The target is a cysteine methyltransferase from Actinomycetes.

Target sequence: MFDAVERIPAGRVSTYGAVGRLVGVGPRRVARALSRGGAAVPWYRVVRADGTAAEPVRARQLELLAGEGVPVRGSRVDLAAVGWP

Starting antibody Fv, numbered sequentially along each chain: VH: EVQLQESGPSLVKPSQTLSLTCSVTGDSIRNGASSWIRKFPGNKLEYMGYIDIRGSTNYHPSLKSRISITRDTSKNQYYLQLNSVTTEDTATYYCARAVVFYWGQGTSVTVSS VL: DIVLTQSPATLSVTPGDSVSLSCRASQSIRSNLHWYQQKSHESPRLLIKYASTLESGIPSRFSGSGSGTDFTLSINSVETEDFGMYFCQQNYQRPITFGGGTKLEIK

Here is the predicted structure of the unmutated complex.
């Protein structure tokens, strides 16, 4: 799971569901793994399916994504533009 | 306003290491990805790699064996080292932010005996 | 690697002309294509991001279109300050690559 998240390029964004499909687990299991041990990987490049950042880190996550050139509108990432894979 | 300024030698001898510094003002390098890009004679651009907010790097595969990108967050600077240079490394070197979107002034480097 | 092919290599025009610059990708990159301008002795400046989004501060005479493999940068009524090099760039997959450039020059 962490290896798949590490492969997300800077400037691109994945979802918990998309990461889960790559590694054969559900989105809640991905979210739990990242919340518990994700600090060493680019956890901020993973958002919810609707493009929103997970609380409580929403403001910081969106700031980091903007610092990688990711378009953010209304606190949502434009997954059509930057969705990975 | 964010500003990027490259600095380092303009002439490097073959087989030596090219070392460049990017000084960033107006924003912290902790807030986004920091990159090096070069432009060869003849207008060919090559994305060399980045260092992200975690300090994790990603390099162009053709450079992976001889490139190093590092940073000093206390100085708000990041660095390029390119080992074992040849005349083919003669280029203008740019630092860039937001991965690739916002470019510094550029510094011309010639590799020659 | 994803190859971006820009055409024409050089485009000679008179101020006031409208022009289109082409960028073709070797495979679909959806809309993950960006356009830059570089004038003589200057650094590249971002014009268009994600195929069609005009960067803040860029004149509205610049526009971008396309998706998949075929992309166009359009300049409506070229002004004298527009002469220089234009590059396209993708971040759809690693490594990030650039097109070979189009030189826009005065006729």
């Amino acid at each position: 799971m962490f290896d798949a998240v590490e492969r997300i390029p800077a400037g691109r964004v994945s979802t918990y569901g998309a990461v889960g499909r790559l590694v054969g687990v559900g989105p809640r299991r991905v979210a739990r793994a990242l919340s518990r041990g994700g600090a060493a990987v680019p956890w901020y490049r993973v958002v919810r399916a609707d493009g929103t950042a997970a609380e409580p880190v929403r403001a910081r996550q969106l700031e980091l994504l903007a610092g990688e050139g990711v378009p953010v509108r209304g606190s949502r990432v434009d997954l059509a533009a930057v969705g990975w894979p | 306003e964010v500003q990027l300024q490259e600095s380092g030698p303009s002439l490097v001898k073959p087989s030596q290491t090219l070392s460049l510094t990017c000084s960033v003002t107006g924003d912290s390098i902790r807030n986004g990805a920091s990159s090096w890009i070069r432009k060869f004679p003849g207008n060919k651009l090559e994305y060399m790699g980045y260092i992200d907010i975690r300090g994790s790097t990603n390099y162009h595969p053709s450079l992976k064996s001889r490139i190093s990108i590092t940073r000093d967050t206390s100085k708000n600077q990041y660095y390029l080292q390119l080992n074992s240079v040849t005349t083919e490394d003669t280029a203008t070197y740019y630092c860039a932010r937001a991965v690739v979107f916002y470019w510094g002034q550029g510094t011309s480097v010639t590799v020659s005996s | 690697d994803i190859v971006l092919t820009q055409s024409p290599a050089t485009l000679s025009v008179t101020p006031g002309d409208s022009v289109s610059l082409s960028c073709r990708a070797s495979q679909s990159i959806r809309s993950n294509l960006h356009w830059y301008q570089q004038k003589s002795h200057e650094s590249p400046r971002l014009l268009i991001k994600y195929a069609s989004t005009l960067e803040s501060g860029i004149p509205s005479r610049f526009s971008g279109s396309g998706s998949g493999t075929d992309f166009t940068l359009s300049i409506n009524s070229v002004e004298t300050e527009d002469f220089g090099m234009y590059f396209c760039q993708q971040n759809y997959q690693r490594p990030i690559t650039f097109g070979g450039g189009t030189k826009l020059e005065i006729k």

All structures and binding changes here are computational predictions, not experimental observations.

The first design mutates light-chain Arg30 to Tyr. The arginine, in CDR-L1, hydrogen-bonds to the backbone of the target's Gly83 and Pro85, despite lying near its like-charged Arg12. From what the model says, the mutation likely diminishes binding sharply. No reliable pose emerges, perhaps because a rigid ring cannot replace arginine's flexible hydrogen-bond donors.

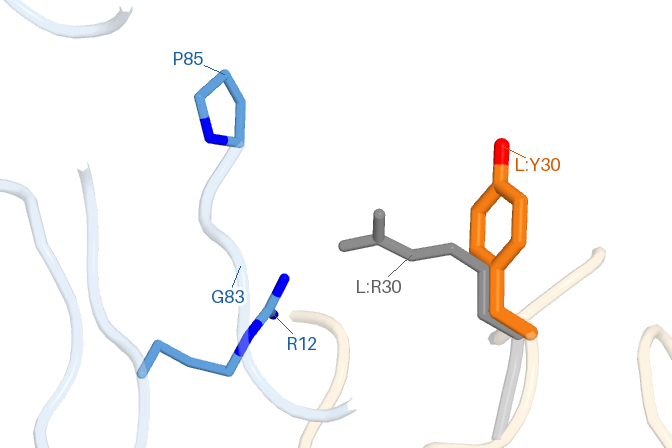
Light-chain Arg30 (gray) to Tyr (orange), overlaid on the parent pose beside target Arg12, Gly83 and Pro85 (blue). Here and below, any dashes link polar atoms that lie close in one sampled model; some don't hold up in repeat predictions, and the text doesn't count them.

The next design changes heavy-chain Ala98 to Thr in CDR-H3, where alanine only grazes the target's Gly67, Glu68 and Gly69. This variant is predicted to bind much worse. Its placement is uncertain; the site may lack room for a branched side chain.

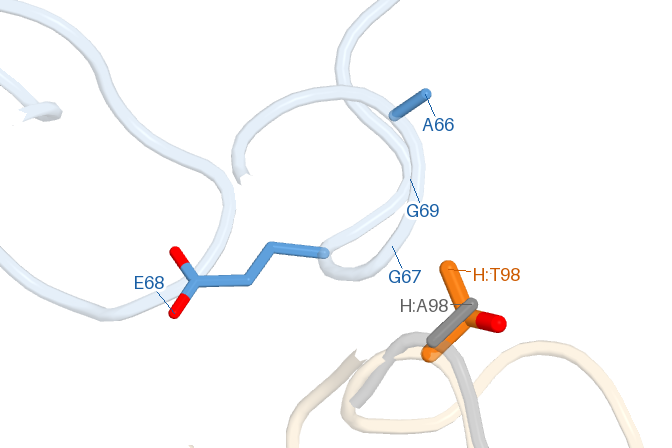
Heavy-chain Ala98 to Thr, with target Gly67, Glu68 and Gly69.

In CDR-H1, heavy-chain Gly32 to His is paired with Ala33 to Leu. Gly32 brushes the target's Gly67, while Ala33 makes a backbone-to-backbone hydrogen bond with Gly67 and rests against Glu68. The antibody is now predicted to bind more readily, and this becomes the parent sequence. His32 packs against Gly67, and Leu33 keeps alanine's contacts. Fuller packing may outweigh the loss of salt bridges from heavy-chain Asp52 and Arg54 to the target's Arg45 and Glu6, though neither mutation can be credited alone.

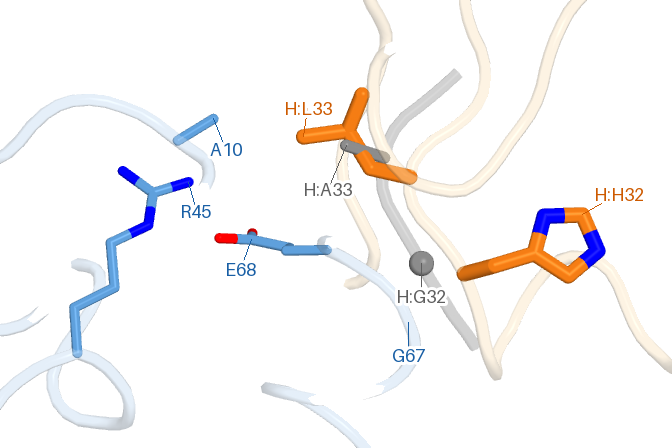
Heavy-chain Gly32 to His and Ala33 to Leu, with target Gly67 and Glu68.

Heavy-chain Leu33 to Phe then alters that same contact with the target's Gly67 and Glu68. The variant is expected to bind far less avidly than the parent sequence. The model finds no dependable pose, suggesting that a space that accepts alanine or leucine cannot hold an aromatic ring.

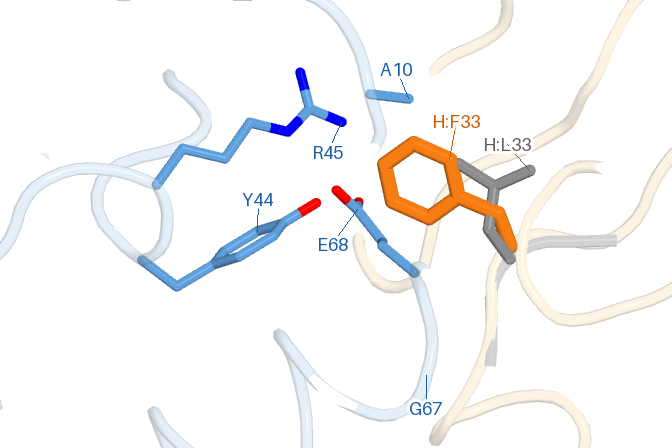
Heavy-chain Leu33 to Phe, overlaid on the parent pose near target Gly67 and Glu68.

Light-chain Tyr92 to Phe removes a hydroxyl from a CDR-L3 residue that lies against the target's Arg12 and hydrogen-bonds to it through its own backbone. By the model's account, this likely has little effect on binding, and Tyr92 stays. Phenylalanine preserves both interactions, so the hydroxyl appears dispensable.

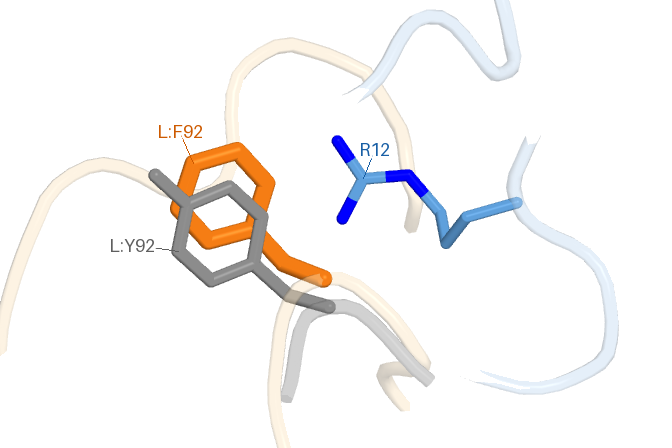
Light-chain Tyr92 to Phe, with target Arg12.

Another design combines heavy-chain Arg54 to Glu with light-chain Arg94 to Tyr. Arg54, in CDR-H2, hydrogen-bonds to the target's Ala40 backbone and lies along Val41, Pro42 and Tyr44. Arg94, in CDR-L3, hydrogen-bonds to the backbone of the target's Glu6 and Ile8. As modelled, the variant binds far worse. It has no trustworthy pose, and losing either arginine's grip on backbone carbonyls could be responsible.

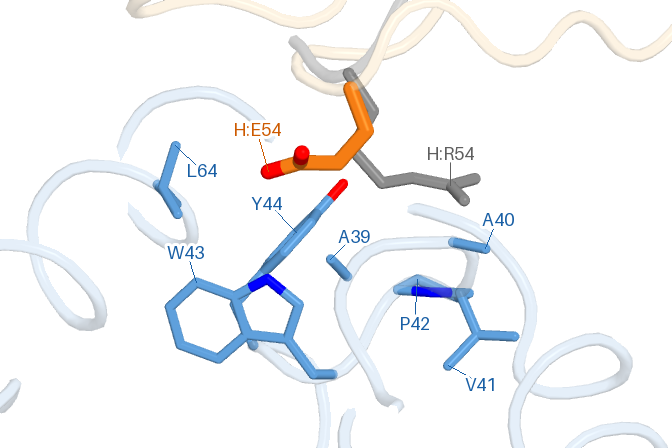
Heavy-chain Arg54 to Glu, with target Ala40, Val41, Pro42 and Tyr44.

Heavy-chain Arg30 to Pro comes with heavy-chain Tyr50 to Ile. Arg30 skims the target's Arg60 and Leu64, and Tyr50 covers its Ala10. The antibody is expected to bind much less readily. Pro30 makes no stable contact, Ile50 scarcely reaches Ala10, and neighbouring CDR-H1 residues lose their hydrogen bonds to the target's Arg60 and Gly67. Proline may distort that loop, while isoleucine seems too short.

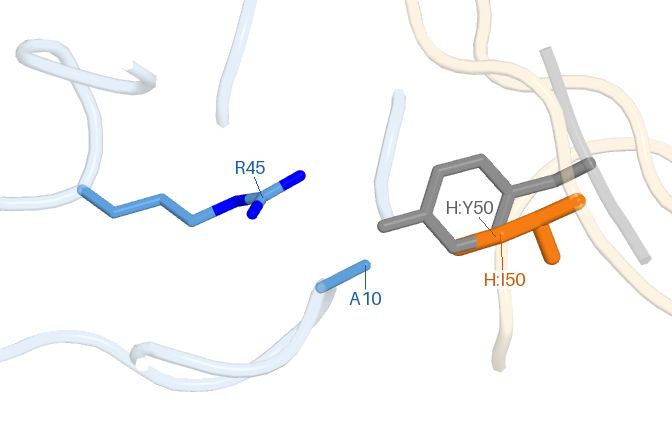
Heavy-chain Tyr50 to Ile, with target Ala10 and Arg45.

Heavy-chain Leu33 to Pro is tested alongside light-chain Tyr50 to Ala. Leu33 holds the backbone bond to the target's Gly67. The tyrosine, in CDR-L2, hydrogen-bonds to the target's Gly69 backbone and packs against Pro71, Ala81 and Val82. This variant is predicted to bind far less avidly than the parent sequence. Proline, lacking an amide hydrogen, loses the Gly67 bond, and alanine leaves the hydrophobic patch almost bare. Either loss could explain the result.

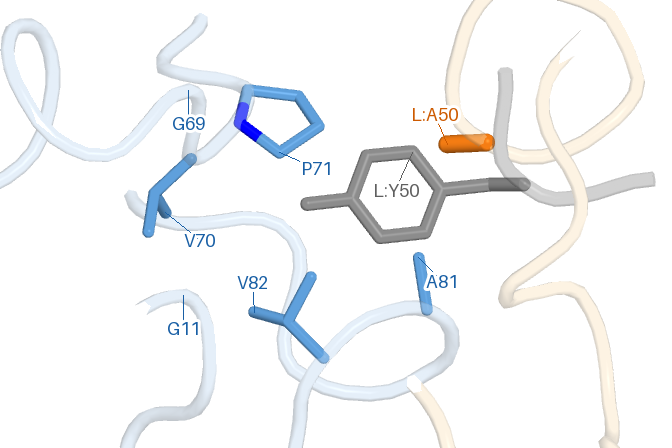
Light-chain Tyr50 to Ala, with target Gly69, Pro71, Ala81 and Val82.

Heavy-chain Val99 to Leu lengthens a CDR-H3 side chain that touches the target's Ala10 and Glu68. According to the model, it likely enhances binding, and it joins the parent sequence. Leu99 keeps only the Ala10 contact, while the salt bridges from heavy-chain Asp52 and Arg54 return. Leucine may seat the loops better, but its own contacts do not explain the gain.

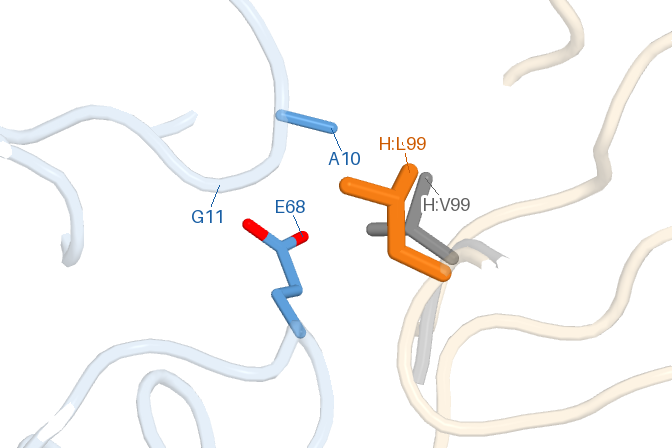
Heavy-chain Val99 to Leu, with target Ala10, Gly11 and Glu68.

The following design pairs heavy-chain Ile53 to Pro with light-chain Tyr92 to His. Ile53 sits against the target's Tyr44 and Leu64, and Tyr92 against its Arg12. The variant is predicted to bind worse. Pro53 retains only Leu64, His92 trades packing for a hydrogen bond to Arg12, and the restored salt bridges disappear. A stiffened CDR-H2 or poorer cover over Arg12 may be the cause.

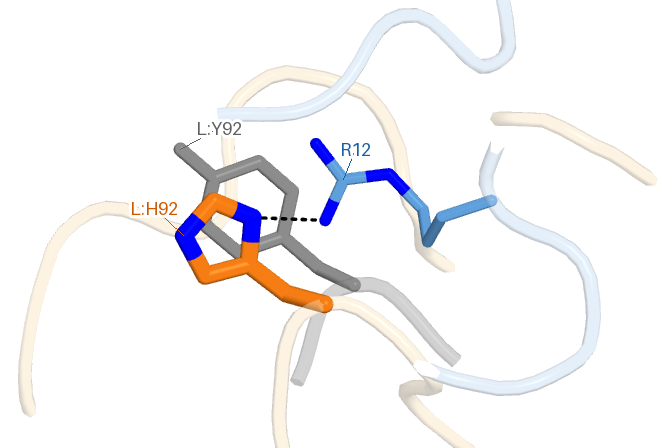
Light-chain Tyr92 to His, with target Arg12.

Heavy-chain Ile53 to Leu and Arg54 to Trp change adjacent residues. Ile53 contacts the target's Tyr44 and Leu64, while Arg54 forms a salt bridge with Glu6 and follows the stretch from Ala40 to Tyr44. The antibody is predicted to bind far less readily. Leu53 touches only Leu64, and Trp54 only the target's Trp43. A bulky, neutral ring seems a poor substitute for arginine's polar contacts, although the leucine may contribute.

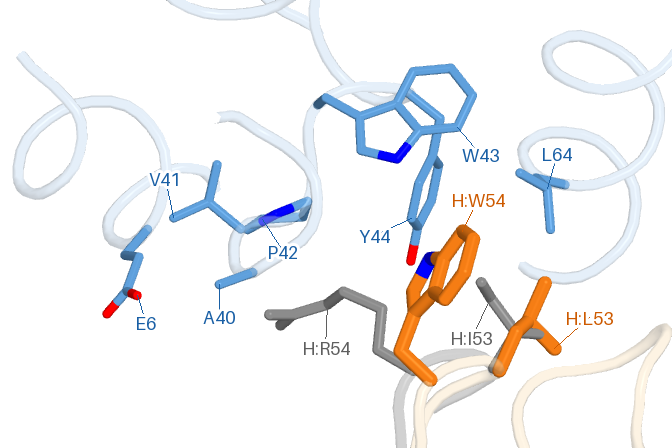
Heavy-chain Ile53 to Leu and Arg54 to Trp, with target Glu6, Trp43, Tyr44 and Leu64.

Heavy-chain Asn31 to Arg is combined with Ile53 to Gly. Asn31 hydrogen-bonds to the target's Arg60, and Ile53 leans on its Tyr44 and Leu64. The variant is expected to bind more avidly than the parent sequence, which it replaces. Arg31 forms a salt bridge with the target's Glu63, and the Gly53 backbone bonds to Arg60. Heavy-chain Tyr50 and Asp52 gain hydrogen bonds to the target's Arg45 and Tyr44, while Arg54 shifts onto Leu64 and the Ala39 and Val41 backbone. The new charge pair and the room freed by glycine may together outweigh the loss of the earlier salt bridges.

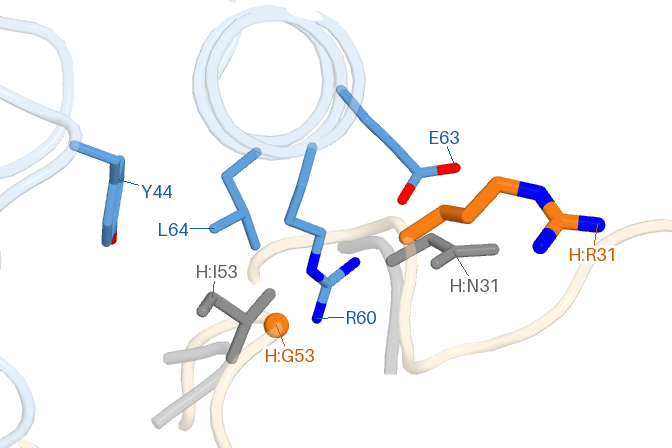
Heavy-chain Asn31 to Arg and Ile53 to Gly, with target Tyr44, Arg60, Glu63 and Leu64.

Heavy-chain Arg54 to Val accompanies light-chain Arg30 to Trp. These arginines bond to the target's backbone, the former at Ala39 and Val41, the latter at Gly83 and Pro85. From what the model says, the pair likely diminishes binding greatly. No convincing pose remains, plausibly because neither replacement reproduces those bonds.

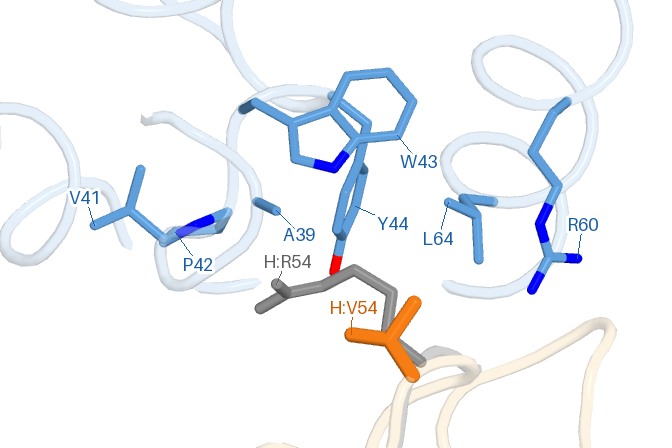
Heavy-chain Arg54 to Val, overlaid on the parent pose near target Ala39, Val41, Tyr44 and Leu64.

Heavy-chain Tyr50 to Ile returns with light-chain Arg94 to Glu. Tyr50 covers the target's Ala10 and bonds to Arg45. Arg94, also near Arg45, touches Pro9 and bonds to the Glu6 and Ile8 backbone. As modelled, this variant binds much worse. Ile50 hardly reaches Ala10, and Glu94 keeps only Pro9. Glutamate cannot donate hydrogen bonds to carbonyls and forms no salt bridge with Arg45, so both mutations may be costly.

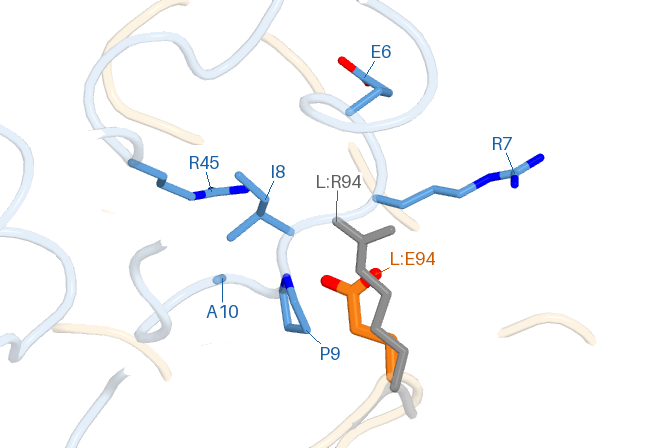
Light-chain Arg94 to Glu, with target Glu6, Ile8, Pro9 and Arg45.

Heavy-chain Asp52 to Leu is paired with light-chain Tyr50 to Gly. Asp52 hydrogen-bonds to the target's Tyr44, close to the like-charged Glu68, while the tyrosine spans Gly69, Pro71, Ala81 and Val82. The antibody is expected to bind much less readily. Both replacements make only glancing contact, and the lost bonds and packing presumably outweigh any relief of repulsion.

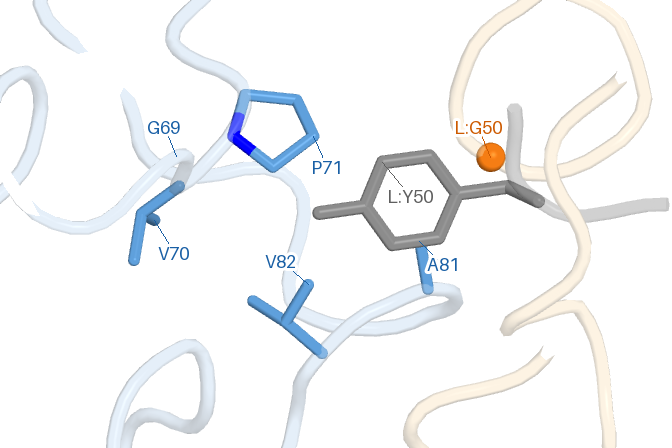
Light-chain Tyr50 to Gly, with target Gly69, Pro71, Ala81 and Val82.

The best design carries heavy-chain Asn31 to Arg, Gly32 to His, Ala33 to Leu, Ile53 to Gly and Val99 to Leu. It has a confidently modelled interface and is predicted to bind far better than the starting antibody.

Final sequence: VH: EVQLQESGPSLVKPSQTLSLTCSVTGDSIRRHLSSWIRKFPGNKLEYMGYIDGRGSTNYHPSLKSRISITRDTSKNQYYLQLNSVTTEDTATYYCARALVFYWGQGTSVTVSS VL: DIVLTQSPATLSVTPGDSVSLSCRASQSIRSNLHWYQQKSHESPRLLIKYASTLESGIPSRFSGSGSGTDFTLSINSVETEDFGMYFCQQNYQRPITFGGGTKLEIK

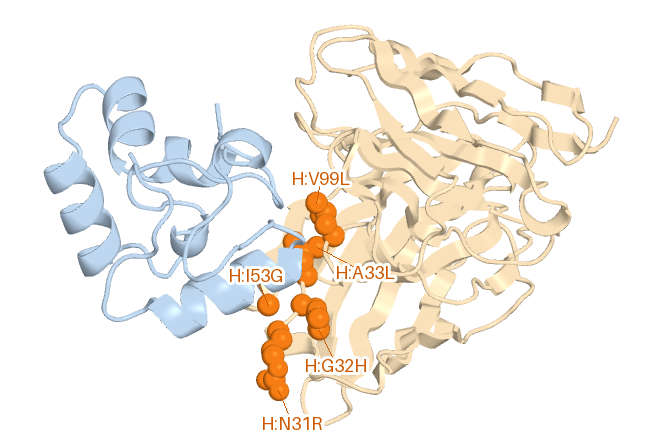
The final complex, with the target pale blue, the antibody pale orange and mutated side chains as orange spheres.

The predictions favor arginines that reach the target's exposed backbone from heavy-chain position 54 and light-chain positions 30 and 94, even near positive charge. They favor tyrosine at position 50 of both chains, over the target's Ala10 and its Pro71 patch, and Tyr or Phe at light-chain 92 against the target's Arg12. In the heavy chain, they prefer leucine at 33 and 99, Asp52 facing the target's Tyr44, and Arg31 facing its Glu63, together with Gly53. Much of this evidence comes from paired mutations, so individual contributions remain uncertain.

The predictions argue against added bulk at heavy-chain 98, a ring at heavy-chain 33, proline in the contacting heavy-chain loops, shortening either Tyr50, and replacing the backbone-binding arginines merely to remove a like charge.